# Designing a nanobody against lumazine synthase

The target is 6,7-dimethyl-8-ribityllumazine synthase, a riboflavin biosynthesis enzyme, from Alphaproteobacteria.

Target sequence: MEHKKFQNKVLIIYSNFYSEISDNLLDGATKFLKKENILYETLCVPGSLEIPFFLKKNREKFSGYIILGCIIKGETDHYEVVKKSTFNYIYKFSYDYSFPLSTALLTVNNYDQALERSKVNKKNLGGNAAKVCLDLINKLNEK

Starting nanobody: DVQLQASGGGSVQAGGSLRLSCVASQNLPIRAARGWYRQVPGSQRERVALILDSYIKYAGSVEGRFTISRDNAKNSIYLQMNNLKPEDSAVYYCRADIGGSYWGQGTQVTVSS

Predicted structure:
């Protein structure tokens, strides 16, 4: 078996299709990680459907993973397809490999809901996702 | 890079109408968020209208008077402004949010009493 040497370092994978939303989420997440002195790297992808691939490519390289992004419902079934495919692969990956993974991959009916949930001075779901990720890392490190 | 070119501003009397146009330098995805914002000197830029797919939202102060629309074939975003009031005087900016926030250069709207 390969011997992995980890420092507590988190990978943030985020989609920036709605850049105002993702910037808010990232600001919240990175502020929390900096406050807790947790090392992190960021990886920007064009959209939510690209997240699972890059999560797989970066498996076993980090102590925890934070997924940020925004999927907004439209007139077509595209929203449901993107939502179902993205979440299924992300959580199956986390479940199959038993590593800490948290998300603020917003699934909203409109842009204003995304703004409210992403802003640091509002719901700050990016910061909350970072907190969950750290809690999971700490839980796994308990004896 | 996406460039946005705004036009259609000008001076009108209160009660008049103007139509603003914003042309993008390339196709915008149907799911891109598109909007019009305005700014008076000394204030922050505020959202006037947003269109994303079938979702349309207006600032309360312009609802019923302004209409945002788009023409995907012409890569264009429009703002029809009716029954203009002096309070509507501002520089108007178009915006598109697609893998980045892109802003037009602004077009001045001046409404006289």
């Amino acid at each position: 078996m390969e011997h992995k040497k980890f420092q507590n370092k988190v990978l943030i994978i985020y989609s920036n299709f709605y850049s105002e939303i993702s910037d808010n989420l990232l600001d919240g997440a990175t502020k929390f990680l900096k406050k807790e002195n947790i090392l992190y790297e960021t990886l920007c992808v064009p959209g939510s459907l690209e997240i699972p691939f890059f999560l797989k490519k970066n498996r076993e390289k980090f102590s925890g993973y934070i997924i940020l992004g925004c999927i907004i419902k439209g007139e077509t079934d595209h929203y449901e397809v993107v939502k179902k495919s993205t979440f299924n692969y992300i959580y199956k990956f986390s479940y199959d490999y038993s590593f800490p993974l948290s998300t603020a991959l917003l699934t909203v009916n409109n842009y204003d809901q995304a703004l409210e949930r992403s802003k640091v001075n509002k719901k700050n779901l990016g910061g909350n996702a970072a907190k969950v990720c750290l809690d999971l890392i700490n839980k796994l490190n308990e004896k | 890079d996406v460039q946005l070119q705004a036009s259609g501003g000008g001076s009108v009397q209160a009660g008049g109408s103007l139509r603003l146009s914003c042309v993008a330098s390339q196709n915008l995805p149907i799911r891109a968020a598109r909007g019009w914002y305005r700014q008076v000197p000394g204030s922050q830029r505020e959202r006037v209208a947003l269109i994303l797919d079938s979702y349309i939202k207006y600032a309360g102060s312009v609802e019923g008077r302004f209409t945002i629309s788009r023409d995907n074939a012409k890569n264009s975003i429009y703002l029809q402004m009716n029954n203009l009031k002096p309070e509507d005087s501002a520089v108007y900016y178009c915006r598109a949010d697609i893998g980045g926030s892109y802003w037009g250069q602004g077009t001045q709207v001046t409404v006289s009493s």

The site spans target residues Asn16 to Glu20, Pro46, the Gly74 to Asp77 loop, and Asn110, Tyr111, Asp112 and Leu115. It mixes aromatic rings with acidic side chains.

All structures are predicted, and every effect is computed from the modelled interface rather than measured. Numbering is sequential along each chain, not an antibody scheme. Each round makes its swaps in the best nanobody design so far and is compared with it.

## Round 1: Arg31His and Tyr55Gln

Computed binding goes down. In CDR1, Arg31 lies against target Phe17 and His78; in CDR2, Tyr55 touches target Asn110 and hydrogen-bonds to Asp112. The shorter replacements may not reach these partners, but the variant cannot be placed reliably.

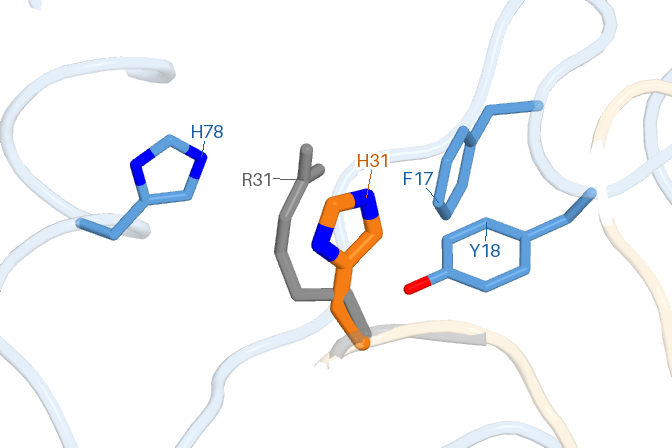
Arg31His overlaid on the earlier pose near Phe17, Tyr18 and His78, with the old side chain gray, the new one orange and target residues blue. Only one of the repeated predictions is pictured each time, with dashes for its possible hydrogen bonds; some don't hold up in repeat predictions, and the text doesn't count them.

## Round 2: Asp53Pro and Tyr55Lys

This pair is predicted to impair binding. Proline removes CDR2 Asp53's hydrogen bond to the target's Glu75 backbone. Lysine could complement target Asp112 but lacks Tyr55's ring. With the pose uncertain, neither swap can be singled out.

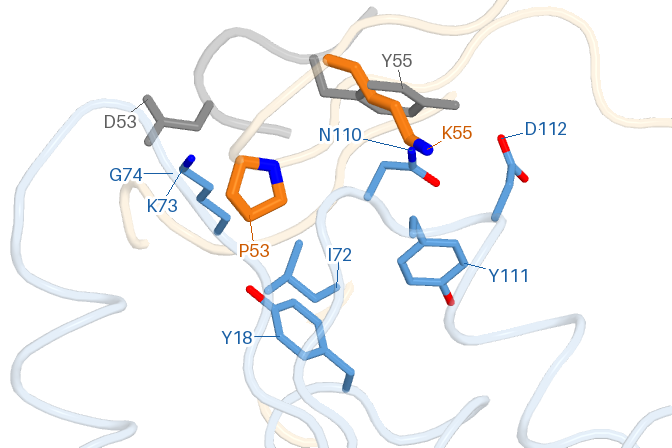
Asp53Pro and Tyr55Lys overlaid on the earlier pose near target Gly74, Asn110 and Asp112.

## Round 3: Arg31Leu and Asp53His

The variant is a poorer predicted binder. Leucine gives up Arg31's length and charge, while histidine removes an acid near target Glu75. Any relief of repulsion seems insufficient, and no dependable pose emerges.

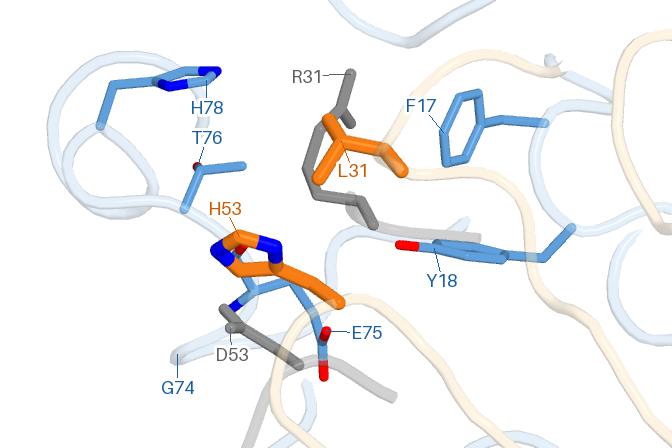
Arg31Leu and Asp53His near target Phe17, Glu75 and His78.

## Round 4: Asp97Ser and Gly99Asn

The modelled interface deteriorates. In CDR3, Asp97 hydrogen-bonds to target Ser19 and Tyr111, and Gly99's backbone bonds to target Asn16 and Phe17. Serine may be too short to maintain this network, though the variant's position is unresolved.

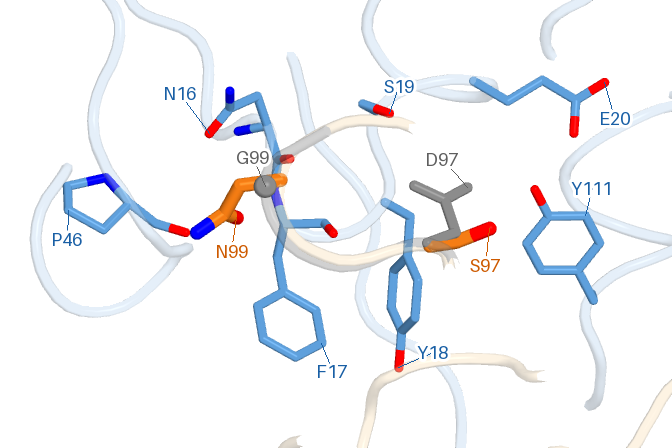
Asp97Ser and Gly99Asn overlaid on the earlier pose near target Asn16, Phe17, Ser19 and Tyr111.

## Round 5: Ala32Phe and Arg95Val

Together these are computed to be unfavorable. CDR1 Ala32 only grazes target Phe17, whereas CDR3 Arg95 forms a salt bridge with target Glu20. Valine cannot supply that charge, and phenylalanine may crowd the loop. The docking becomes uncertain.

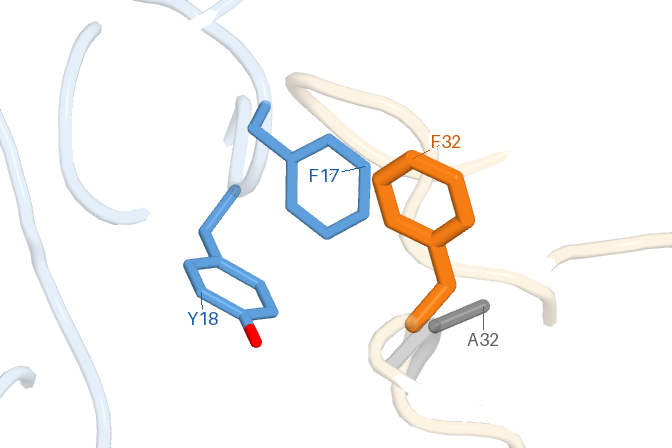
Ala32Phe overlaid on the earlier pose near target Phe17 and Tyr18.

## Round 6: Ala32Leu and Asp53His

Computed binding drops, with no trustworthy pose. Added bulk beside target Phe17 may fit poorly, or histidine may fail to replace Asp53's bond to the target's Glu75 backbone.

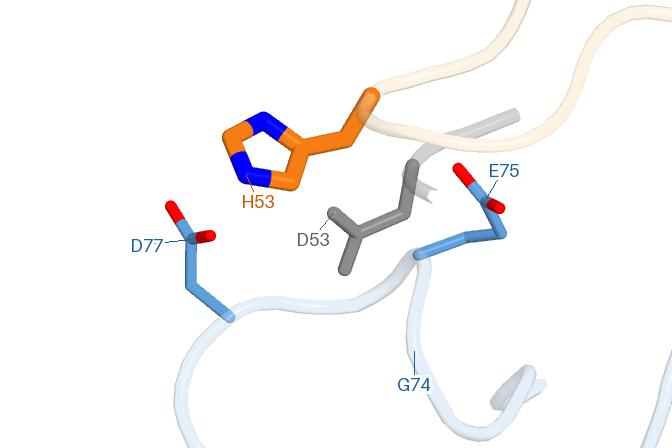
Asp53His near target Gly74, Glu75 and Asp77.

## Round 7: Asp53Tyr and Ser54Lys

The modelled interface improves. Tyr53 lies along target Ile72, Lys73 and Gly74, and Lys54 touches target Glu75, as serine did. Removing an acid and adding a base plausibly suits this acidic loop, although no new salt bridge appears.

Binder Arg31 loses its contact with target His78, and binder Asp97 loses a hydrogen bond to target Ser19. Both swaps are carried forward.

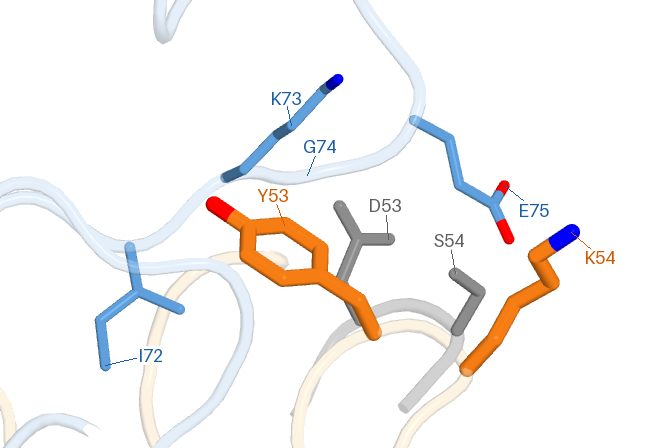
Asp53Tyr and Ser54Lys beside target Ile72, Lys73, Gly74 and Glu75.

## Round 8: Tyr55Lys and Arg95His

Computed binding falls sharply, and the nanobody has no settled placement. The swaps remove Tyr55's ring from target Asn110 and Asp112, and the arginine that pairs with target Glu20. Histidine, shorter and mostly neutral, is probably a weak substitute.

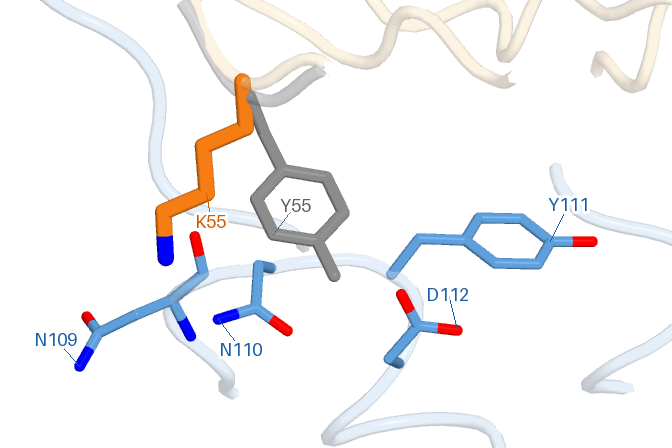
Tyr55Lys overlaid on the earlier pose near target Asn110, Tyr111 and Asp112.

## Round 9: Lys54Glu and Gly100Val

These swaps are predicted to impair binding severely. Glutamate puts a like charge where Lys54 meets target Glu75. Branched valine may distort CDR3 where Gly100's backbone bonds to that of target Asn16. Without a credible pose, both remain guesses.

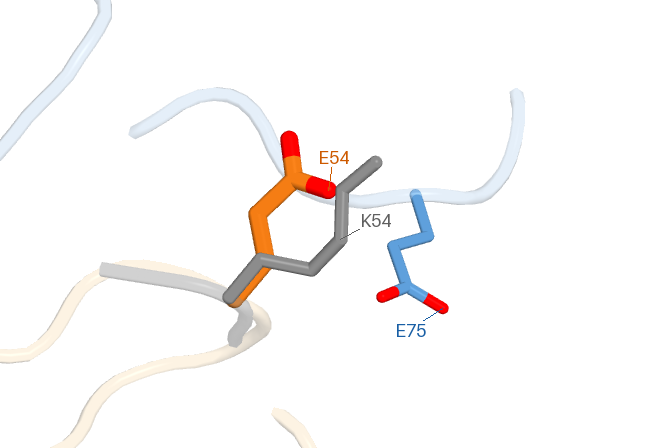
Lys54Glu near target Glu75.

## Round 10: Tyr53Asp and Gly100Ser

This is a much poorer predicted binder, with an uncertain pose. Restoring Asp53 removes the ring lying along target Ile72 to Gly74 and returns an acid to the vicinity of Glu75. Serine may also restrict the backbone at binder position 100.

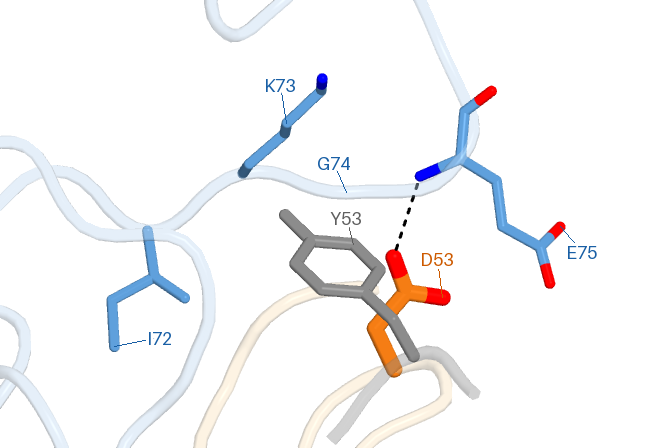
Tyr53Asp near target Ile72, Lys73, Gly74 and Glu75.

## Round 11: Tyr53Ile and Ile98Phe

Computed binding is essentially unchanged. Ile53 touches target Glu75 instead of Ile72 to Gly74, and CDR3 Phe98 rests on target Phe17, as isoleucine did. Binder Asp97 gains bonds to target Ser19 but loses one to Tyr111. Position 53 apparently need not be aromatic. The round 7 design stays the best so far.

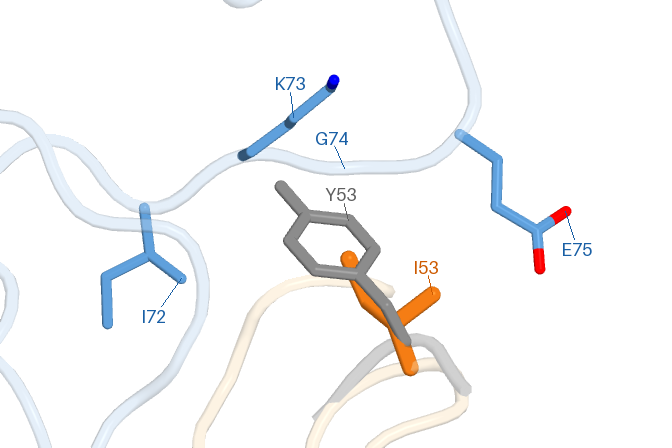
Tyr53Ile near target Ile72, Lys73, Gly74 and Glu75.

## Round 12: Leu50Asp and Arg95Leu

The modelled interface deteriorates badly, leaving no reliable pose. Aspartate puts a charge where CDR2 Leu50 covers target Tyr111, and leucine cannot keep Arg95's salt bridge to target Glu20. Either mismatch could be responsible.

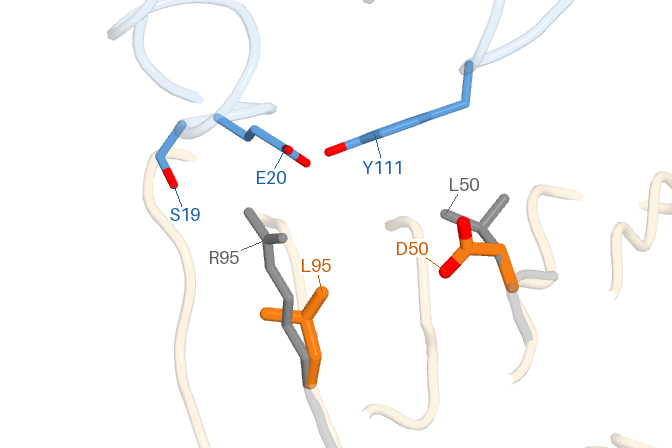
Leu50Asp and Arg95Leu overlaid on the earlier pose near target Ser19, Glu20 and Tyr111.

## Round 13: Tyr53Pro and Gly99Tyr

This pair is predicted to improve binding greatly. Tyr99 keeps glycine's backbone bond to target Phe17, adds packing against Asn16, Phe17 and Pro46, and hydrogen-bonds to the Pro46 backbone. Its ring seems to cover surface that glycine left unused.

Pro53 touches target Glu75 and may stiffen CDR2. Binder Leu52 shifts from target Ile72 to Glu75, Lys54's backbone bonds to Glu75, and Tyr55 gains contact with target Tyr111. Binder Asp97 loses its bond to Tyr111.

Both swaps are kept, and their contributions cannot be separated. Proline's success here suggests that round 2 suffered from Tyr55Lys or from the different surrounding sequence.

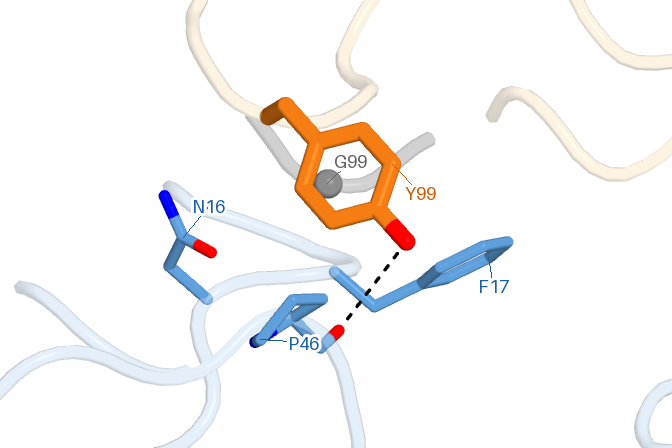
Gly99Tyr against target Asn16, Phe17 and Pro46.

## Round 14: Tyr55Gly and Asp97Arg

The combination is computed to be strongly unfavorable. Glycine strips away Tyr55's packing on target Asn110 to Asp112. Arginine might complement target Glu20, but probably cannot reproduce Asp97's bonds to Ser19 and the Glu20 backbone. The model finds no convincing placement.

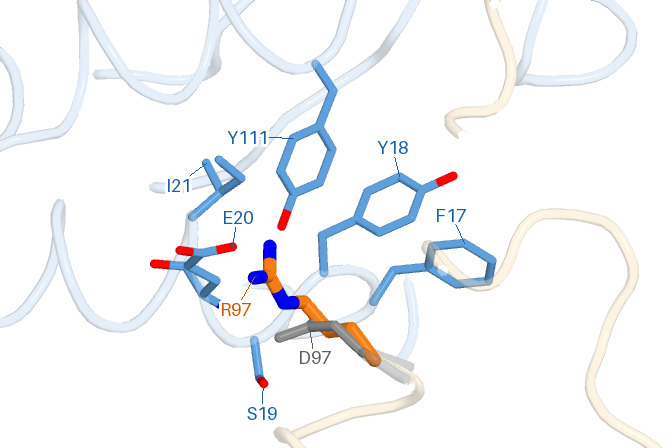
Asp97Arg overlaid on the earlier pose near target Tyr18, Ser19 and Glu20.

## Round 15: Leu52Val and Tyr99Gly

Computed binding goes down steeply. Valine shortens a side chain touching target Tyr18, Glu75 and Tyr111, while glycine removes the ring beside target Pro46. Earlier designs dock with Gly99, so the loss of a clear pose may also involve Val52.

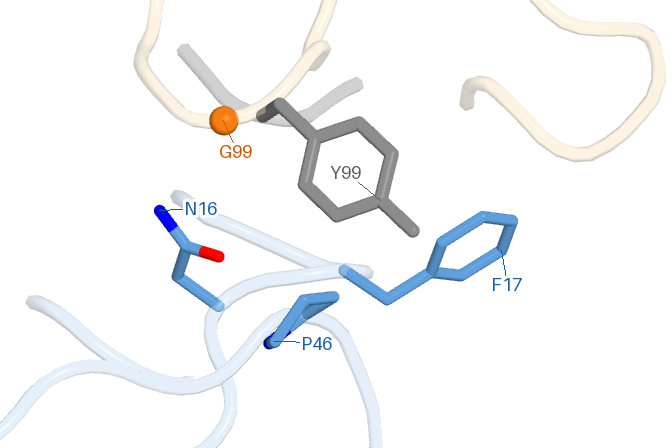
Tyr99Gly near target Asn16, Phe17 and Pro46.

## The resulting design

The best design overall comes from round 13 and carries Asp53Pro, Ser54Lys and Gly99Tyr. It is a far better predicted binder than the start, with a confidently modelled interface.

Final nanobody: DVQLQASGGGSVQAGGSLRLSCVASQNLPIRAARGWYRQVPGSQRERVALILPKYIKYAGSVEGRFTISRDNAKNSIYLQMNNLKPEDSAVYYCRADIYGSYWGQGTQVTVSS

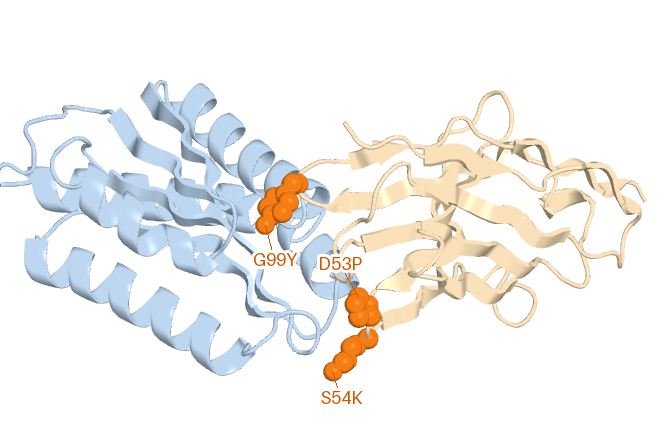
The final complex, with the target pale blue, the binder pale orange and the changed side chains as orange spheres.

## What this target wants

The predictions favor hydrophobic cover for the target's rings: binder Ala33, Leu50 and Leu52 around Tyr18 and Tyr111, and isoleucine or phenylalanine at binder position 98 against Phe17. The best model adds binder Tyr99 reaching target Pro46, and keeps binder Tyr55 against target Asn110 to Asp112.

The target's acids are met by binder bases: Arg31 pairs with Asp77, framework Arg47 with Asp112, and Arg95 with Glu20. Beside target Glu75, the models favor binder Lys54 next to proline, tyrosine or isoleucine at position 53. Binder Asp97 sits near target Glu20 despite their like charge, probably because its hydrogen bonds compensate.

The predictions argue against acids at binder positions 50, 53 and 54, added bulk at 32 or 100, shortening Leu52, and replacing Arg31, Tyr55, Arg95 or Asp97. Every swap comes in a pair, so each of these preferences is an inference.